Substitutions in a nanobody designed against a TIGR02450 family Trp-rich protein

Target, a TIGR02450 family Trp-rich protein from Pseudomonadota: MPTHRLNPNKLLMSKWTSTSPQQKEKHFLVTQLIRNEADMVVDCIIEAVINRNQYQLPWQNLTSATDWQQGWK

Starting nanobody (both chains numbered sequentially): QVQLQESGGGLVQAGGSLRLSCAASGSFFSNGPMGWYRQAPGKQRELVAAISYRGSTKYANSVKGRFTISRDNAANTVYLQMNSLKPEDTAVYYCNVLGPGRGGILKIYWGQGTQVTVSS

Predicted structure:
């Protein structure tokens, strides 16, 4: 499975492109990181640029190069 | 489409209490987590409390022991009981619910926010 090597602590404000856009939602921005009690990032909130819809996902979902490209492509 | 309506905010003296409510309405239900966030002027939005459908809770350290989150699943409603309020708790409080989204990620539905102001 192709993957991105990511540091989750550096994901805030990072730009992403969905490889399978739905509802014209292609470009996303990471707007918030969610941490556990050990101060480890567990989830992030991403925002679709086109409509400002927001989603919460495990940060590891962004490591899938099948589903995500880094940057706004 | 899910709509969320917060109520219960207002002005209160330090040491006082408020109870926030947030009801979700719309054509479908979610069994996802519900929660409360807050945002003070010039600060980033922060998690206050979250509760799973089954009742598991999580709190920001700054509110533990003073705030209690609860939910009524039959009413699609989440509550925040805020006791021992401090001026530092002054913020706009937003509720949310996580619902079905896409590709195994959850869509966030936000309320409009309710102002809580704690005077000294």
């Amino acid at each position: 499975m192709p993957t991105h090597r990511l540091n989750p602590n550096k994901l805030l404000m990072s730009k992403w492109t969905s490889t399978s856009p739905q509802q014209k939602e292609k470009h996303f921005l990471v707007t918030q990181l969610i941490r556990n009690e050990a101060d480890m990032v567990v989830d992030c909130i991403i925002e679709a640029v086109i409509n400002r819809n927001q989603y919460q996902l495990p940060w590891q979902n962004l490591t899938s190069a099948t589903d995500w490209q880094q940057g706004w492509k | 489409q899910v709509q969320l309506q917060e109520s219960g905010g207002g002005l209160v003296q330090a040491g006082g209490s408020l109870r926030l409510s947030c009801a979700a309405s719309g054509s479908f239900f979610s069994n996802g987590p519900m929660g409360w966030y807050r945002q003070a002027p010039g600060k980033q939005r922060e998690l206050v409390a979250a509760i799973s459908y089954r009742g598991s809770t999580k709190y920001a350290n700054s509110v533990k022991g003073r705030f209690t989150i609860s939910r009524d699943n039959a009413a699609n409603t989440v509550y925040l009981q805020m006791n021992s309020l401090k001026p530092e708790d002054t913020a706009v409080y937003y509720c949310n619910v996580l619902g079905p989204g896409r590709g195994g990620i959850l869509k966030i539905y936000w309320g409009q926010g309710t102002q809580v102001t704690v005077s000294s």

All structures and changes in binding described here were computational predictions, not laboratory measurements.

1. R102I/L106T was predicted to be severely damaging. In the starting design, R102 of the binder's CDR3 loop formed a salt bridge with target E25, hydrogen-bonded to the S20 backbone and lay against Q22 and Y55. Binder L106 bonded backbone to backbone with target Q56. The candidate could not be placed reliably on the target, and the effects of the two substitutions could not be separated.

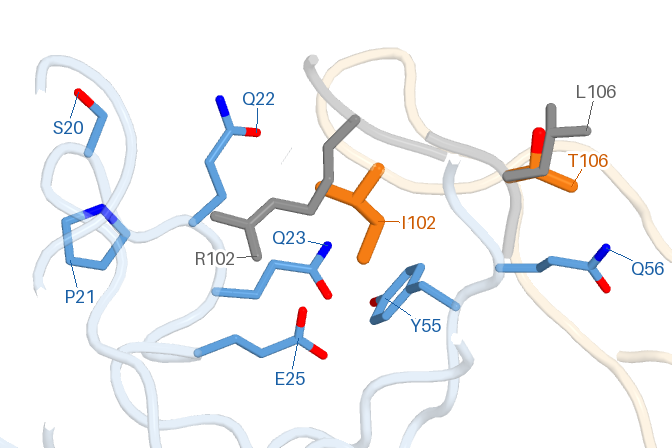
R102I/L106T near target S20, Q22, E25, Y55 and Q56, with old side chains in gray, new ones in orange and target residues in blue. In every panel, a dashed line is a polar contact in that particular model; only those that persist from model to model count as bonds in the text.

2. R102Q alone was also predicted to be highly damaging, and no dependable binding mode emerged. Glutamine can form hydrogen bonds, but it is neutral and shorter than arginine. It probably gave up the salt bridge with target E25 without offering enough contact with Q22 and Y55 in return.

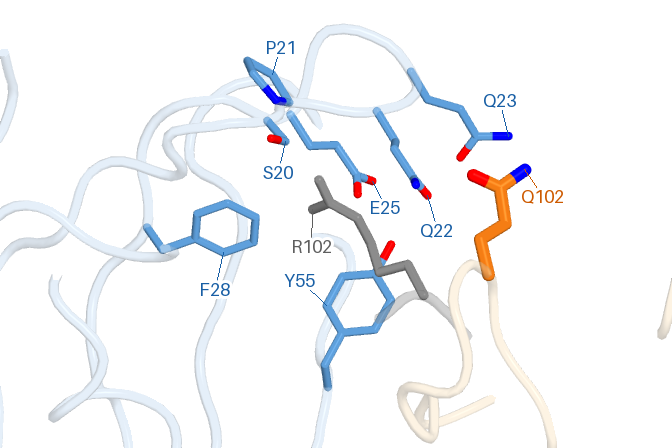
R102Q beside target S20, Q22, E25 and Y55.

3. Severe damage was predicted for K107Y/I108E in CDR3. Binder K107 had rested against target N53 and Y55, while I108 contacted I45, Q54, Y55 and Q56 and bonded to the Q54 backbone. The new complex was too uncertain to interpret. A charged glutamate beside the target's nonpolar I45 was a plausible cause, although the bulky tyrosine may have contributed.

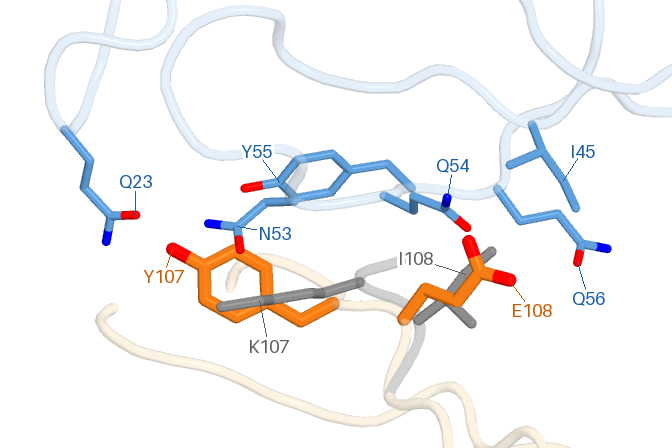
K107Y/I108E laid onto the earlier design's pose, near target I45, N53, Q54, Y55 and Q56.

4. R102G/I108T was predicted to be strongly damaging and yielded no reliable pose. Glycine removed the side chain that had reached target Q22, E25 and Y55, and threonine offered less nonpolar surface to target I45. Either loss could have accounted for the result.

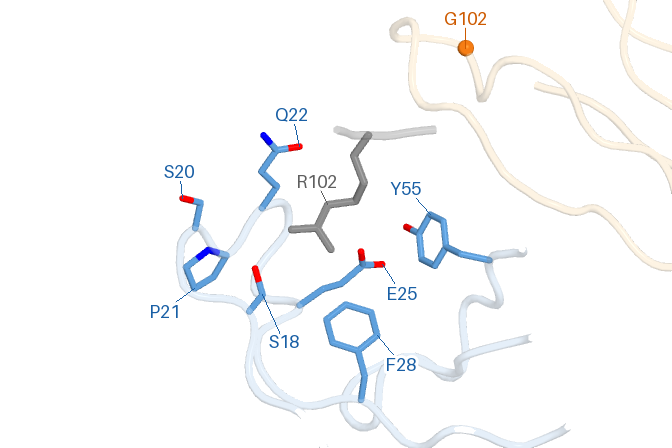
R102G laid onto the earlier design's pose, near target S20, Q22, E25 and Y55.

5. For R102G/I105V, the prediction was again one of severe damage. Binder I105, in CDR3, had lain against target Y55 and L57. Valine kept its branched, nonpolar character but was one carbon smaller. With the arginine also gone and the binder's placement unresolved, the effect of this modest trimming remained unknown.

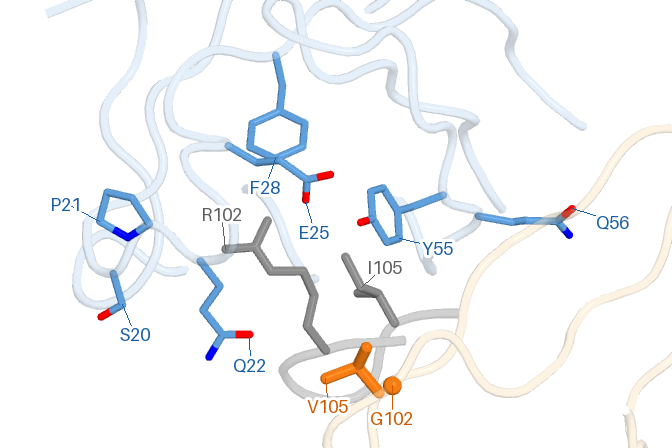
R102G/I105V laid onto the earlier design's pose, near target Q22, E25, Y55 and Q56.

6. L98K/R102N was predicted to be very damaging, so the starting design remained the current lead. Binder L98, near the beginning of CDR3, had contacted target Q56. Lysine introduced a charge there, while asparagine at 102 lacked both the reach and the charge of arginine. No trustworthy complex was obtained to show which mattered more.

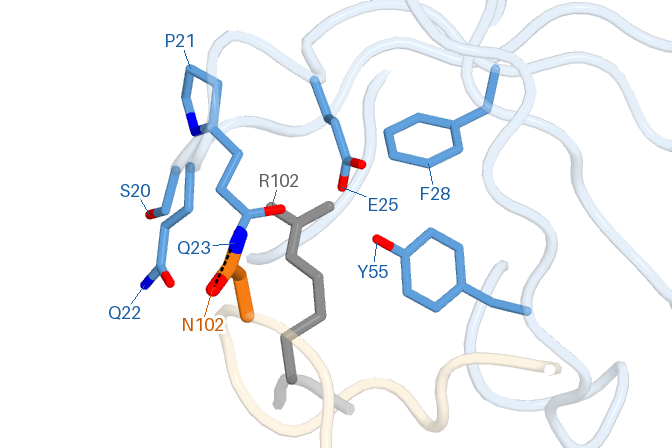
R102N beside target S20, Q22, E25 and Y55.

7. P33T/K58Q was predicted to be advantageous and became the current lead. Binder position 33, in CDR1, made no consistent target contact as either proline or threonine. In CDR2, K58 had only grazed target E37, whereas Q58 hydrogen-bonded to the backbone of target R35. Binder K64 also gained contact and a salt bridge with E37. These additions may explain the improvement, but an indirect effect of P33T could not be excluded because neither substitution was tested alone.

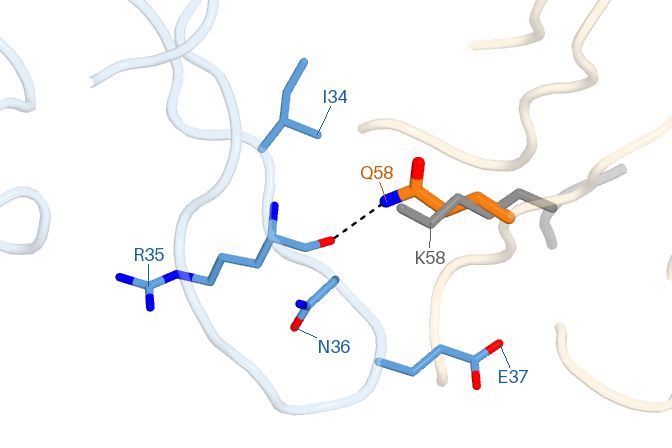
K58Q beside target I34, R35, N36 and E37.

8. Added to P33T/K58Q, R102F was predicted to be advantageous, and it was carried forward in the current lead. The salt bridge to target E25 and the hydrogen bond to S20 disappeared, but phenylalanine kept contact with Q22 and Y55 and also reached F28 and W68. A positive charge was therefore not required in this background. The flat, nonpolar ring apparently suited the target's aromatic cluster well enough to outweigh the lost polar bonds.

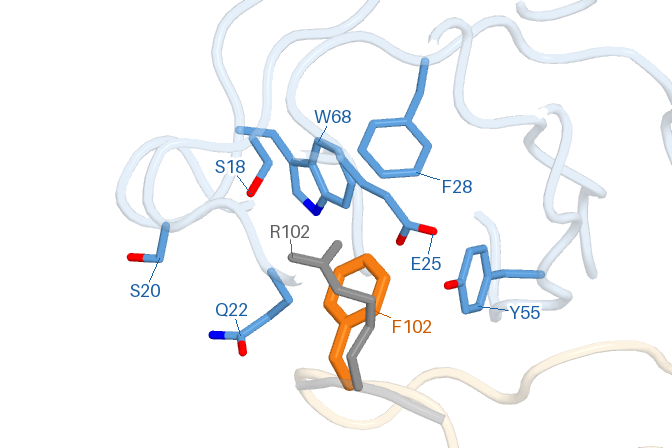
R102F among target Q22, E25, F28, Y55 and W68.

9. I105Q was predicted to be damaging, though less so than the earlier rejected candidates. Glutamine still contacted target Y55 and L57, as isoleucine had, but binder F102 lost its hold on target F28 and W68. This suggested that the nonpolar I105 both suited its own neighbors and helped keep the loop in a shape that seated the F102 ring.

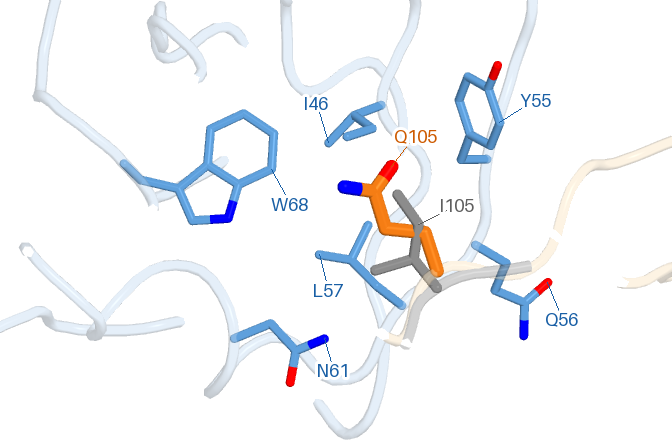
I105Q beside target Y55, Q56, L57 and W68.

10. I108L was predicted to be severely damaging. Leucine touched the same target residues, I45, Q54, Y55 and Q56, and preserved the backbone bond to Q54, so the contacts did not explain the result. Isoleucine branches closer to the backbone and favors an extended chain, which may have mattered where the binder ran alongside a target strand.

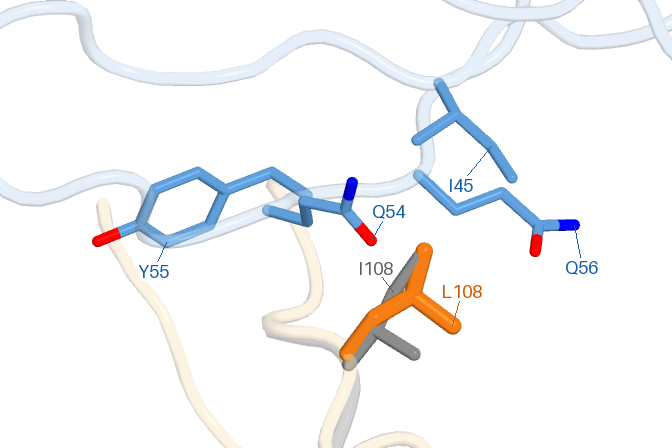
I108L against target I45, Q54, Y55 and Q56.

11. A strongly damaging effect was predicted for G101L in CDR3. Glycine had only brushed target Y55, and leucine made fuller contact with it. The backbone of binder G103 also gained a hydrogen bond to target N61, and binder L106 settled against Q56. However, binder L98 lost target Q56, and F102 lost both F28 and Y55. The added bulk, or the loss of glycine's flexibility, seemed to have rearranged the loop at the expense of more valuable contacts.

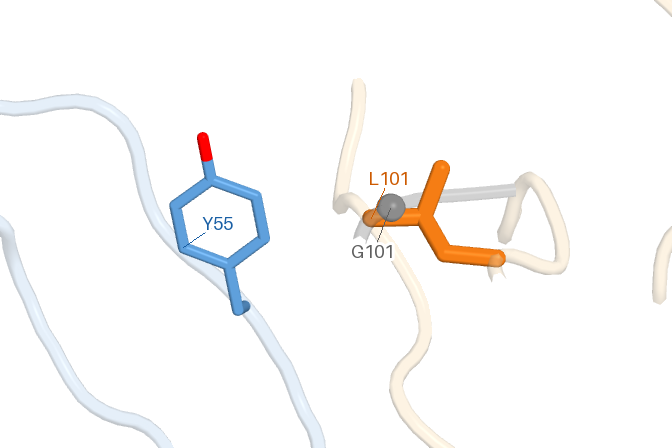
G101L beside target Y55.

12. Q58F/K107V was predicted to be highly damaging. In the model of the current lead, binder Q58 made only marginal contact with target I34 and R35, and K107 lay against N53 and Y55. Phenylalanine removed a side chain capable of hydrogen bonding, and valine was much shorter than lysine. The candidate had no credible pose, and neither change could be singled out.

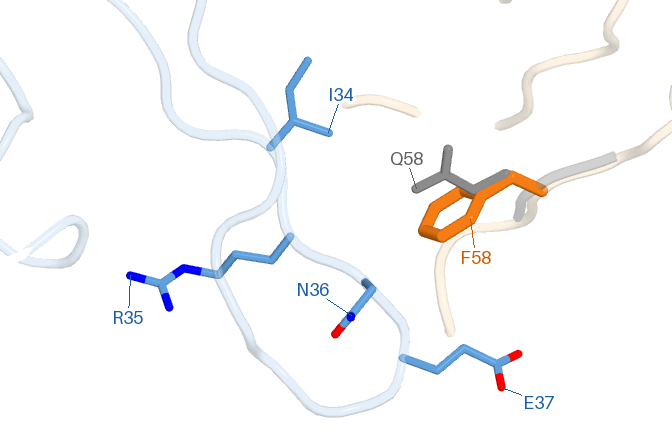
Q58F laid onto the earlier design's pose, near target I34, R35, N36 and E37.

13. I108Y was predicted to be severely damaging and left the binder's position on the target uncertain. The large ring may not have fitted the space that isoleucine occupied between target I45 and the Q54 to Q56 strand. Together with I108L, this suggested that the site depended on side-chain shape as well as on nonpolar surface.

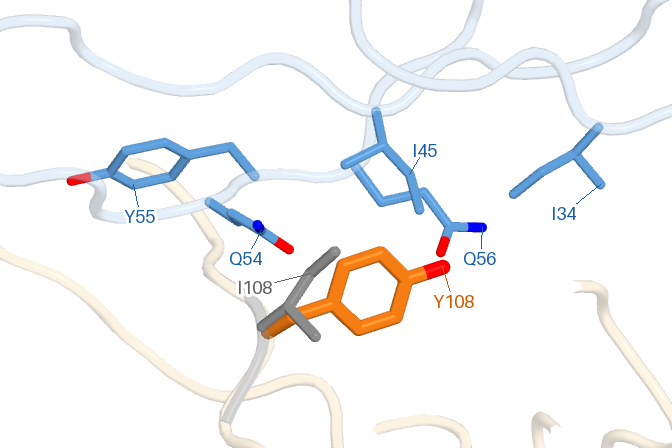
I108Y laid onto the earlier design's pose, near target I45, Q54, Y55 and Q56.

14. The prediction for L98M/F102Y was strongly damaging as well. Methionine replaced the branched leucine against target Q56 with a more flexible chain. Tyrosine added a hydroxyl to the ring that had nestled among target Q22, F28, Y55 and W68, where a polar tip might be hard to accommodate. No reliable complex resulted, and the pairing left open which of these conservative changes was responsible.

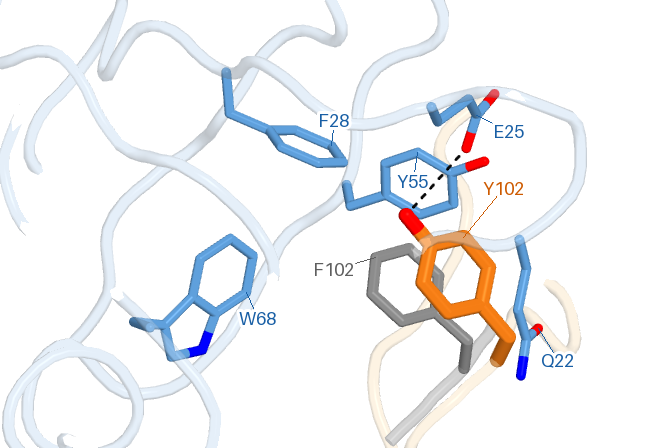
F102Y among target Q22, F28, Y55 and W68.

15. G104T/I108L was predicted to be very damaging. Binder position 104, in CDR3, only skimmed target N61 before and after the change. L108 retained target I45 and Q54, including the backbone bond, but lost Y55 and Q56, and binder F102 lost W68. I108L had already caused a large predicted loss alone, so the result said little about G104T.

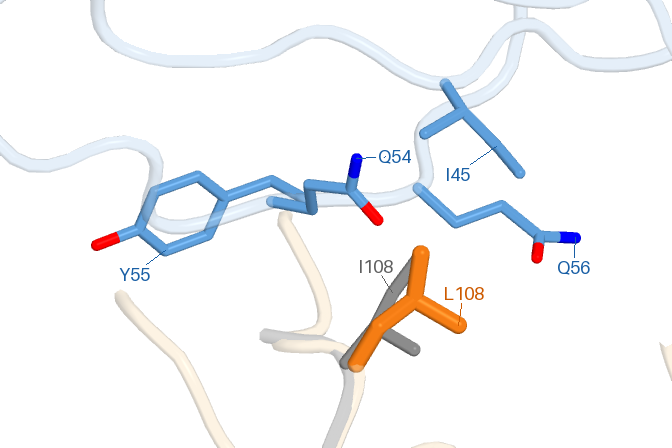
I108L near target I45, Q54, Y55 and Q56.

16. On its own, L98D was predicted to be severely damaging, and no convincing binding mode remained. Aspartate put a short, charged side chain where leucine had rested against target Q56. Although glutamine is polar, its methylene groups and amide face can support nonpolar packing, which aspartate was probably unable to provide.

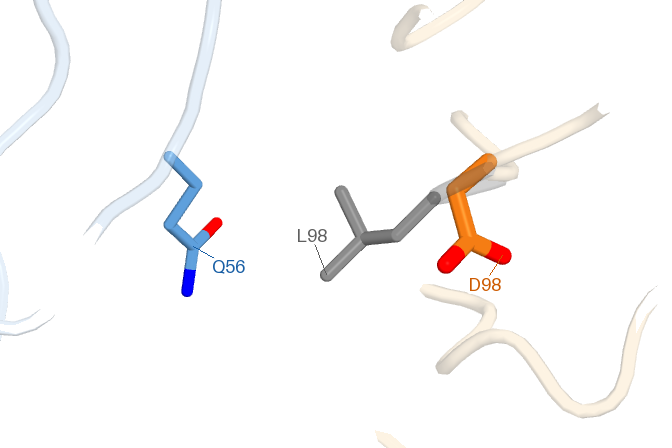
L98D laid onto the earlier design's pose, beside target Q56.

17. L98G was likewise predicted to be highly damaging, with the binder's placement again unresolved. Because glycine introduced no charge, the sensitivity of this position was unlikely to be purely electrostatic. Removing the leucine side chain probably cost the contact with target Q56 and may also have loosened the base of CDR3.

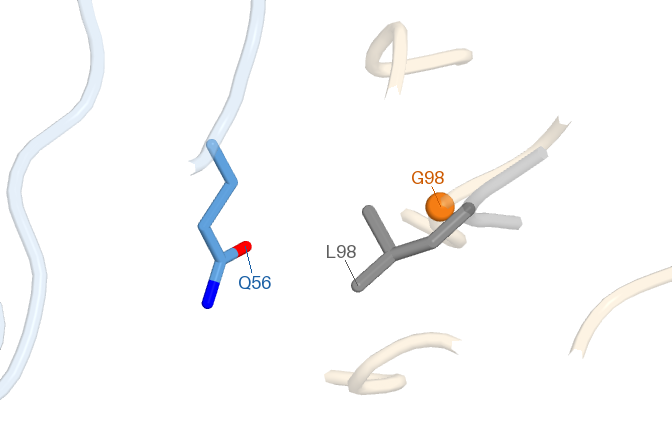
L98G beside target Q56.

18. L98A/I105Y was predicted to be strongly damaging. Alanine scarcely reached target Q56, while Y105 kept the contacts with Y55 and L57. Binder F102 lost target F28 and W68, as it had with I105Q, and framework residue R45 lost its backbone hydrogen bond to target Q32. The disturbance thus spread beyond the substituted sites, but it could not be assigned to either one.

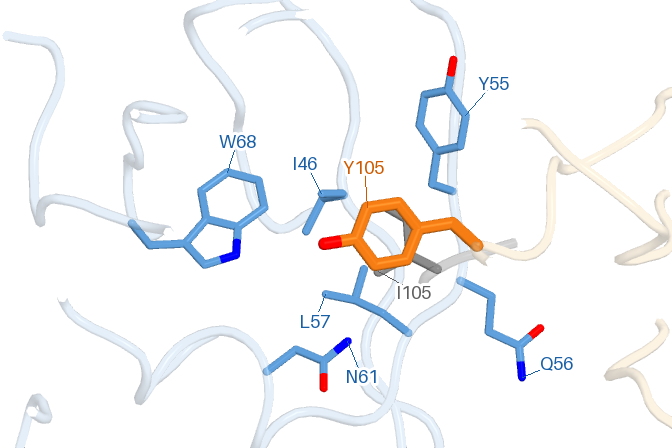
I105Y beside target Y55, Q56, L57 and W68.

The best design overall was candidate 8, which carried P33T/K58Q/R102F. Its predicted binding was much improved over the starting design, and its interface was modelled with moderate confidence.

Final sequence: QVQLQESGGGLVQAGGSLRLSCAASGSFFSNGTMGWYRQAPGKQRELVAAISYRGSTQYANSVKGRFTISRDNAANTVYLQMNSLKPEDTAVYYCNVLGPGFGGILKIYWGQGTQVTVSS

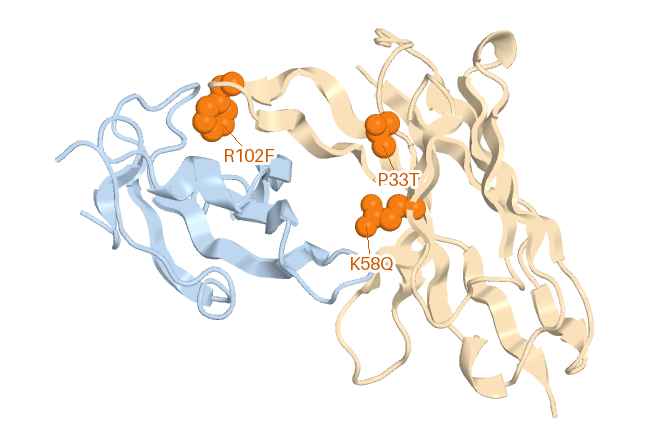
The final complex, with the target in pale blue, the binder in pale orange and side chains that differ from the start as orange spheres.

The predictions favored a binder whose CDR3 lay along the target strand around Y55, with backbone hydrogen bonds from binder L106 to target Q56 and from I108 to Q54. The preferred side chains were leucine at 98 against target Q56, isoleucine at 105 against Y55 and L57, and isoleucine at 108 against I45 and the strand. At 102, phenylalanine among target Q22, F28, Y55 and W68 did better than the salt-bridging arginine. Binder K107 lay against target N53 and Y55, but was never varied alone.

The framework supported this core in the final model. Binder Y37 contacted target I45, R45 hydrogen-bonded to Q32 and Q54, W110 hydrogen-bonded to Q54, and K64 formed a salt bridge with E37. None of these binder residues was varied, and T33 and Q58 were favored only as a pair.

The predictions argued against glycine or aspartate at binder position 98, leucine in place of G101, glutamine at 102 or 105, and leucine or tyrosine at 108. More generally, they favored nonpolar side chains of the right shape in a loop that kept F102 within the target's aromatic cluster, and they disfavored substitutions that loosened that fit, even when new contacts formed elsewhere.